User: The target is the small ribosomal subunit protein uS8c from Mesangiospermae, possibly just one domain of it.

Target sequence: MRAPEAANTPLRLVTKGLGLYGKVTMVRVSVLNDALKSMYNAEKRGKRQVMIRPSSKVIIKFLMVMQKHGYIGEFEYVDDHRSGKIVVELNGRLNKCGVISPRFDVGVKEIEGWTARLLPSRQFGYIVLTTSAGIMDHEEARRKNVGGKVLGFFY

Starting binder: PSLEEEKEMLIEQMREYMEMMEMSKEQRKELLEKMMQLLAEAKSKKEAQLVFLMILMMAMRVGAKNEEERKRARASGGGGNQ

The two are predicted to dock like this:
Amino acid sequence: MRAPEAANTPLRLVTKGLGLYGKVTMVRVSVLNDALKSMYNAEKRGKRQVMIRPSSKVIIKFLMVMQKHGYIGEFEYVDDHRSGKIVVELNGRLNKCGVISPRFDVGVKEIEGWTARLLPSRQFGYIVLTTSAGIMDHEEARRKNVGGKVLGFFY
Amino acid sequence: PSLEEEKEMLIEQMREYMEMMEMSKEQRKELLEKMMQLLAEAKSKKEAQLVFLMILMMAMRVGAKNEEERKRARASGGGGNQ
């Protein structure tokens, strides 16, 4: 017996069982992913600036990590009385960036282990984590002795 | 998902990431083979996810190095230009 209603039932009825959590999580990942894609595409085209819309605290903190390591220039938040905009200066140093999904839990010992073996101290690229102490790169997380969830990468 | 299902999903996700990176077909094949070798030893979803992260960082290193080499080669040829 095939269930025509189940076959035509969109994924939302299944995710409705999982509740609001699953839906909200997909939206937040999509927004950050779109922002990072916009930055990558603008850099690839040789643009000196990119506008990111909408803004979010997660996006801003991700940009702070990228700026700290010199992969982007200055950026400015613009309040448009909606979700906000961010104008980012591009300096030609960003090769790739993206969201890592799903978000894996990573402990301090695991970070130290694979960075010590395979990625000796700072050579290239960064994994960005969401930790209890904030959003930071994997090197800062190691120094602060915190673990967290993997959010994305840039190099 | 089961451990084996998790491994299969991680391999497919890695293929997608590697397609977006500056890598040759040979470099992609080599890293994927290493990933599958390490995944064969993984006994939990956590271990499999750490293998994924390790391979991703290796892929990022290869991609960044290739991009740097491409830019340097252009500058050397460009040295004759300017």
């Amino acid at each position: 017996m095939r269930a025509p209603e189940a076959a035509n039932t969109p994924l939302r009825l299944v995710t409705k069982g999982l509740g609001l959590y699953g839906k909200v999580t997909m939206v937040r990942v999509s927004v950050l992913n779109d922002a990072l894609k916009s930055m990558y595409n603008a850099e690839k085209r040789g643009k000196r600036q990119v506008m990111i819309r909408p803004s979010s605290k997660v996006i801003i903190k991700f940009l702070m990590v990228m700026q700290k390591h010199g992969y982007i220039g200055e950026f400015e938040y613009v309040d448009d009385h909606r979700s906000g905009k961010i104008v980012v200066e591009l300096n030609g140093r960003l090769n790739k960036c993206g969201v890592i999904s799903p978000r894996f839990d990573v402990g301090v010992k695991e970070i130290e282990g694979w960075t010590a073996r395979l990625l000796p101290s700072r050579q290239f690229g960064y994994i960005v984590l969401t930790t209890s102490a904030g959003i930071m790169d994997h090197e800062e997380a190691r120094r602060k002795n915190v673990g967290g969830k993997v959010l994305g990468f840039f190099y | 998902p089961s451990l084996e299902e998790e491994k299969e999903m991680l391999i497919e996700q890695m293929r997608e990431y590697m397609e977006m990176m500056e890598m040759s077909k040979e470099q992609r094949k080599e890293l994927l083979e290493k990933m599958m070798q390490l995944l064969a030893e993984a006994k939990s979803k956590k271990e499999a996810q750490l293998v994924f992260l390790m391979i991703l960082m290796m892929a990022m290193r290869v991609g960044a190095k290739n991009e740097e080499e491409r830019k340097r080669a252009r500058a050397s040829g460009g040295g004759g230009n300017q």

How does this binder sit?

Advisor: It docks through helices 1 and 3. From helix 1, binder Q13 and Y17 hydrogen-bond to the backbone of target S101 and V99. Helix 3 lays a run of leucines, methionines and a phenylalanine across a largely hydrophobic target surface that includes I100, F104, W114, L118, F153 and Y155. All structures and outcomes here are computed predictions, with no experimental test behind them.

User: In helix 1, binder M20 makes a backbone hydrogen bond with target K96. Is M20D predicted to weaken the interaction?

Advisor: No, the modelled interaction tightens greatly. D20 forms a salt bridge with K96, rests against target Y40 and makes a backbone hydrogen bond with it, although the bridge from binder K46 to target E110 disappears. A carboxylate probably suits the neighbouring lysine better than neutral methionine does. This variant becomes the incumbent, the best design so far.

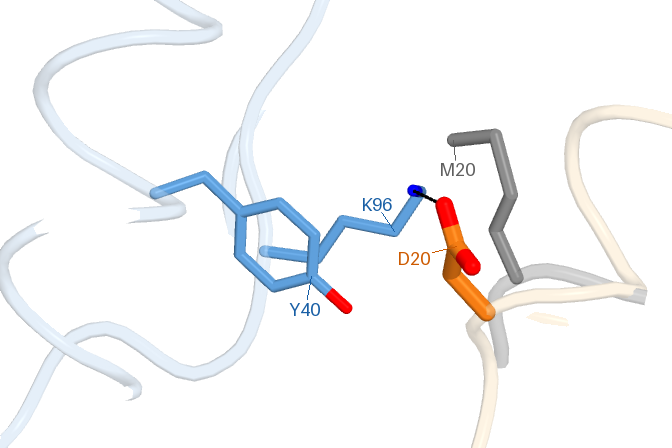
M20D beside target Y40 and K96, with the old side chain gray, the new one orange and target residues blue. Each close-up shows one of several predicted models, with close polar atoms joined by dashes; the text goes by what most predictions agree on, which may be fewer bonds.

User: Binder Y17, also in helix 1, bonds to the backbone of target V99 and lies against F153. Is predicted binding tighter or looser after Y17Q?

Advisor: Much tighter, so Q17 joins the incumbent. It keeps both contacts and adds a backbone hydrogen bond with target K96. Binder D20 now also leans on K96, and binder E68 pairs with target R122. The slimmer side chain may let the helix settle more closely against this strand.

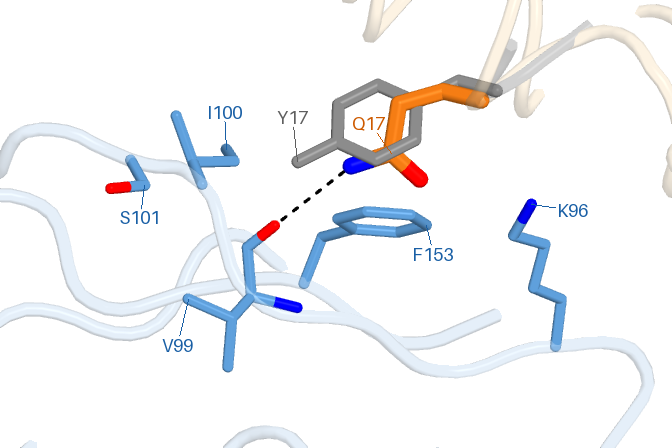
Y17Q with target K96, V99, I100, S101 and F153.

User: Binder M60, in helix 3, nestles among target G125, Y126, F153 and Y155. Would M60Q be expected to mature affinity?

Advisor: No, predicted affinity erodes sharply, and the variant has no reliable docked arrangement. Glutamine is close to methionine in size, so the likely problem is burying a polar amide among aromatic rings. M60 stays.

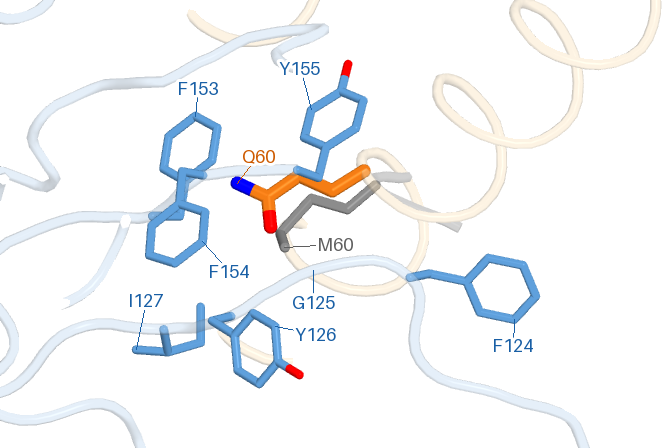
M60Q, laid onto the earlier design's pose, with target F124, G125, Y126, I127, F153, F154 and Y155.

User: Binder M21, in a loop, touches target K96, F153 and Y155. In helix 3, F52 touches I100 and F104, while L53 meets F104, W114 and V150. Does the M21L, F52L, L53F variant retain, exceed or fall short of the incumbent's predicted binding?

Advisor: It falls far short and is dropped, with no trustworthy placement on the target. All three residues remain hydrophobic, which suggests that shape matters too, but the trial cannot single out one substitution.

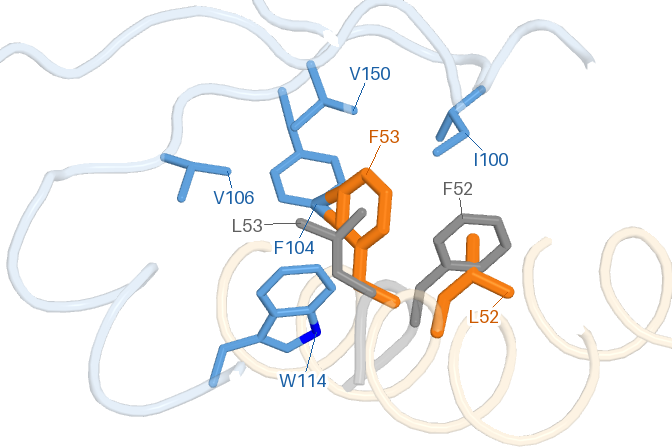
L53F and F52L with target I100, F104, V106, W114 and V150.

User: Binder R61, in helix 3, rests on target F124. Does R61K weaken the modelled interaction?

Advisor: No, it is essentially unaffected. Lysine still rests on F124, though the bridge from binder E68 to target R122 goes. Either long side chain can apparently cover the ring. The incumbent keeps R61.

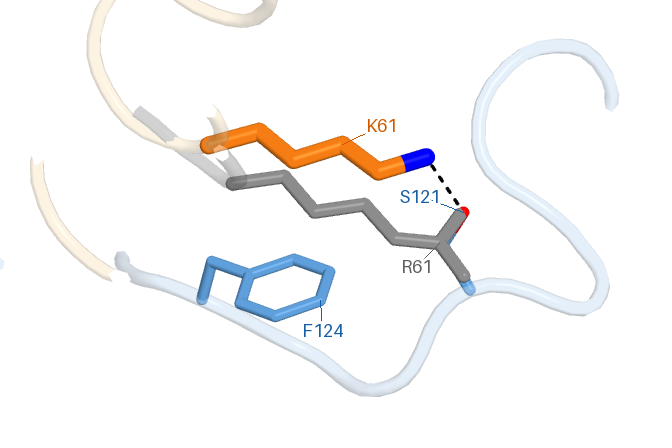
R61K with target S121 and F124.

User: Back at binder M21, against target K96, F153 and Y155: should we expect tighter or looser binding after M21I alone?

Advisor: Far looser in the prediction, so M21 stays. Isoleucine reaches only Y155. Binder Q17 loses its bond to target V99, D20 its backbone bond with Y40, and L56 its contact with F153. The shorter, beta-branched side chain probably cannot follow methionine's path and unsettles its neighbours.

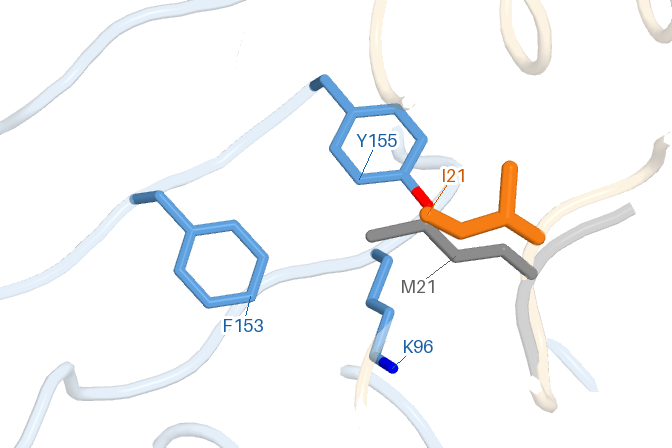
M21I with target K96, F153 and Y155.

User: Binder D20 engages target Y40 and K96, M60 sits by F153 and Y155, and A64 in helix 3 touches F124 and Y155. Would D20L, M60N and A64R together count as affinity-maturing in the model?

Advisor: No, computed affinity erodes badly, and no convincing complex emerges. Removing the acid, burying an amide and crowding alanine's space are all plausible causes, inseparable here. None is kept.

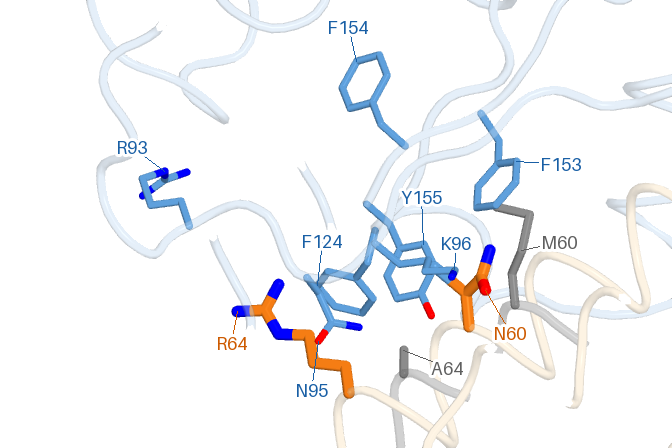
M60N and A64R with target R93, N95, K96, F124, F153, F154 and Y155.

User: Take binder D20, bridged to target K96, along with R61 and A64, both against F124. How does predicted binding with D20S, R61H and A64V compare with the incumbent's?

Advisor: It falls far short, and the incumbent stands. S20 keeps the Y40 contacts but offers K96 a hydrogen bond in place of the salt bridge. H61 and V64 touch the same residues as before. The lost charge is a reasonable suspect, though the other substitutions may contribute.

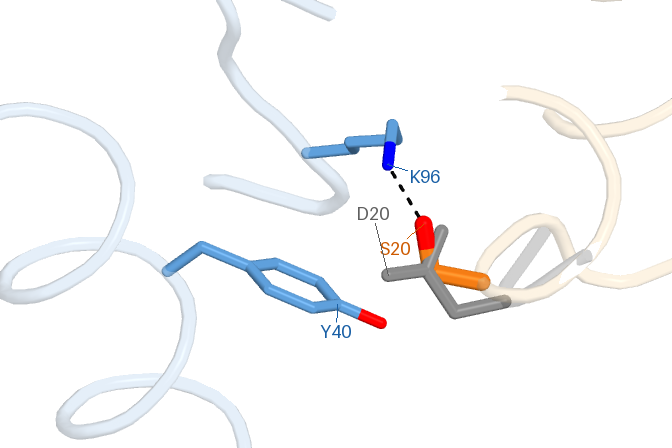
D20S with target Y40 and K96.

User: Along helix 3, binder M60 fills its aromatic pocket, E67 touches target N95 and E68 pairs with R122. Are M60H, E67D and E68Q expected to weaken the interaction?

Advisor: Yes, the prediction is much weaker, and the binder shifts position. H60 touches target K96 and F153, D67 engages Y40 and K44, and Q68 only grazes N95. Binder Q13 and Q17 lose their original bonds to S101 and V99, and fresh contacts, including Q17 to S101, do not compensate. A poor fit for polar histidine would agree with M60Q, but it is not isolated here. All three are discarded.

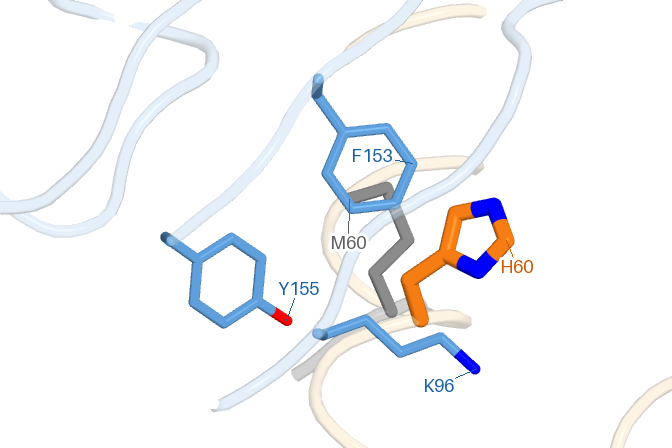
M60H, with the old binder laid onto the new pose, beside target K96, F153 and Y155.

User: Binder Q13, in helix 1, hydrogen-bonds to the backbone of target S101. Tighter or looser in the model after Q13L?

Advisor: Looser, so Q13 remains. Leucine merely brushes S101, and binder M21 loses touch with target K96. The likely cost is the hydrogen bond, which a hydrocarbon side chain cannot supply.

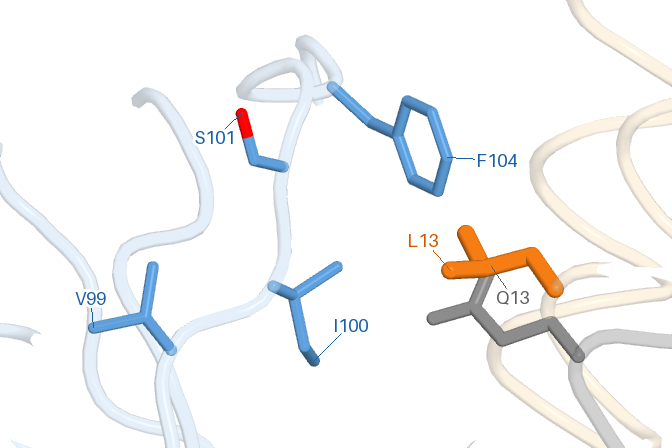
Q13L with target V99, I100, S101 and F104.

User: Binder K65, in helix 3, leans on target F124. Would K65E be a predicted affinity-maturing change?

Advisor: No, modelled affinity stays flat, and K65 is kept. Glutamate leans on F124 too, suggesting that this contact depends little on the charge at the tip.

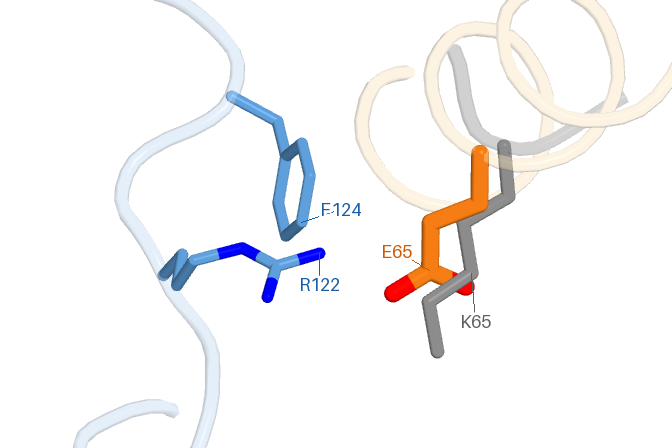
K65E with target R122 and F124.

User: In helix 3, binder Q49 touches target F104, L50 touches E110 and M54 touches R117. Determine whether Q49F, L50R and M54E together retain, exceed or fall short of the incumbent's computed binding.

Advisor: They exceed it, and all three enter the incumbent. F49 lies against target I100, F104 and V150. R50 forms a salt bridge with E110, while E54 forms one with R117 and touches L118. Elsewhere, binder D20 gains a bridge to target K44 but gives up its backbone bond with Y40 and its packing against K96, and binder L10 leaves F104. Each new side chain matches its surroundings, ring to hydrophobic patch and charge to opposite charge. That probably explains the gain, though the credit belongs to the set.

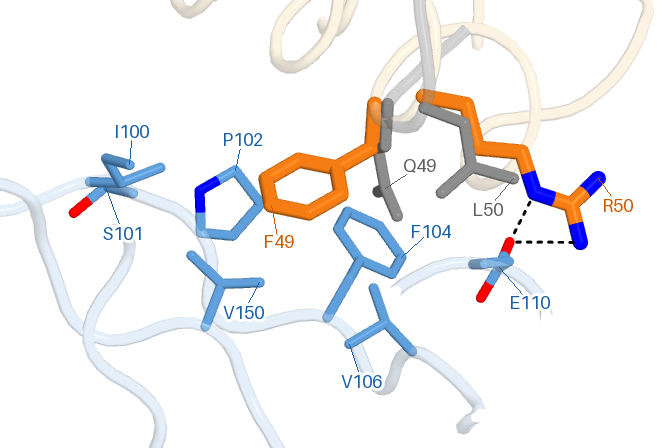
Q49F and L50R with target I100, S101, P102, F104, V106, E110 and V150.

User: Binder E16, in helix 1, only skims target K96. Does E16G weaken the predicted interaction?

Advisor: No, it is essentially unchanged. Glycine is just as marginal a contact, so the glutamate seems to add little. The incumbent keeps E16.

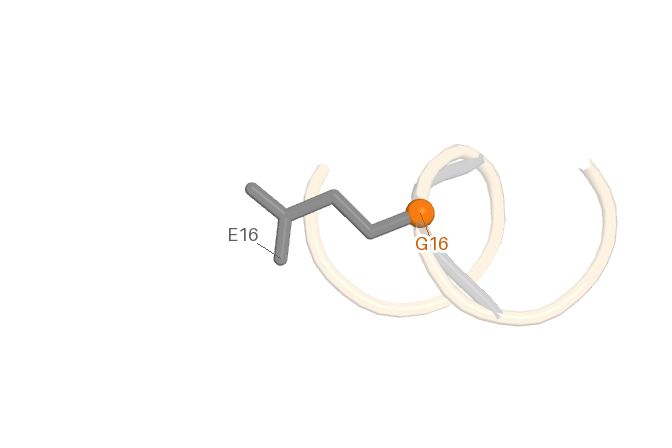
E16G, with no target residue close enough to draw.

User: Binder E5, early in helix 1, has no consistent contact with the target. Is modelled binding tighter or looser after E5Y?

Advisor: Neither, really, and E5 stays. Tyrosine finds no lasting partner either. A hydrogen bond appears between binder K71 and target N95, but the contacts do not explain that distant change.

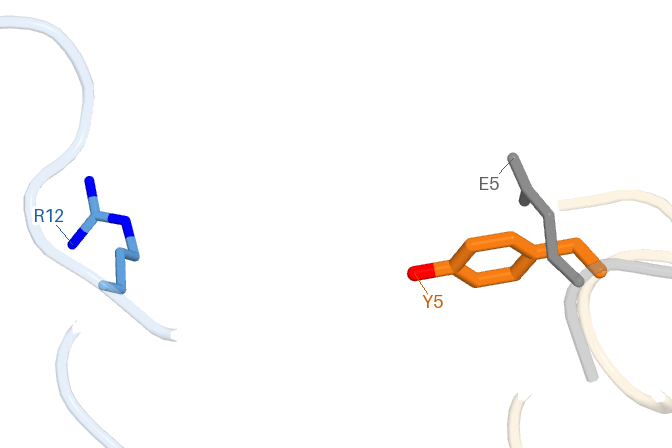
E5Y with target R12.

User: Binder Q17 hydrogen-bonds with target K96 and V99 and touches F153. Would Q17F be expected to mature affinity?

Advisor: No, predicted affinity stays level, and Q17 is retained. Phenylalanine trades the hydrogen bonds for packing against K96, I100 and F153, apparently an even exchange. A ring can evidently fit here, at least in this incumbent, so neither smaller size nor hydrogen bonding fully explains the earlier gain over tyrosine.

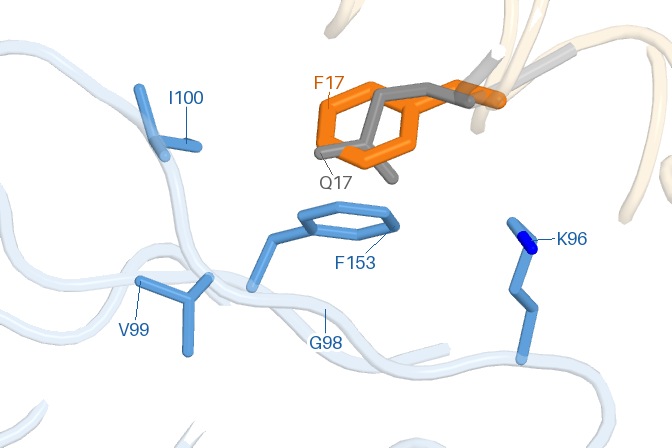
Q17F with target K96, G98, V99, I100 and F153.

User: Binder M36, in helix 2, has no regular target contact, while K65 touches target F124 and E67 touches N95. Where do M36R, K65M and E67I leave predicted binding relative to the incumbent?

Advisor: It falls short, so they are set aside. R36 finds no stable partner, M65 and I67 keep the old contacts, and binder A64 loses target Y155. That loss may matter, but the contacts do not identify the responsible substitution.

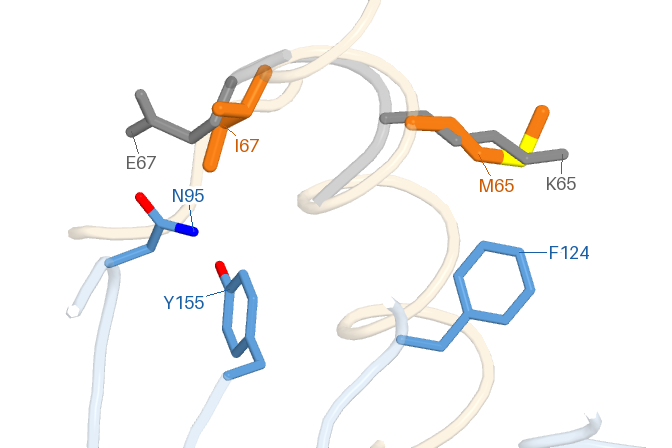
E67I and K65M with target N95, F124 and Y155.

User: Which design comes out best overall?

Advisor: The one carrying Y17Q, M20D, Q49F, L50R and M54E. Its interface is modelled with confidence, and its predicted binding is far better than the starting design's.

Final sequence: PSLEEEKEMLIEQMREQMEDMEMSKEQRKELLEKMMQLLAEAKSKKEAFRVFLEILMMAMRVGAKNEEERKRARASGGGGNQ

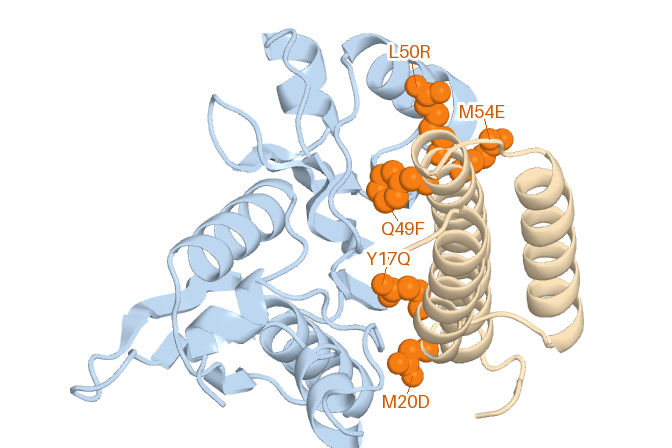
The whole final complex, with the target pale blue, the binder pale orange and side chains that differ from the start as orange spheres.

User: What does this target want from a binder?

Advisor: The predictions favor a well-fitted hydrophobic core with polar partners around it. Flexible methionines at binder 21 and 60 suit target F153 and Y155. Binder F49, F52, L53, L56 and M57 cover the surface formed by target I100, F104, W114, L118 and V150, although their individual contributions are not separated.

At the rim, the models favor an acid at binder 20 near target K96 and K44, a hydrogen-bonding side chain at 13 for the S101 backbone, and glutamine or phenylalanine at 17. Binder R50 and E54, facing target E110 and R117, are favored as a set with F49. Binder 61 accepts arginine or lysine and 65 accepts lysine or glutamate, while the substitutions tried at 5 and 16 make little difference.

The predictions argue against polar residues at 60, isoleucine at 21 and leucine at 13. Less directly, they also caution against giving up the charge at 20 or rearranging the core on the assumption that one hydrophobic residue can stand in for another.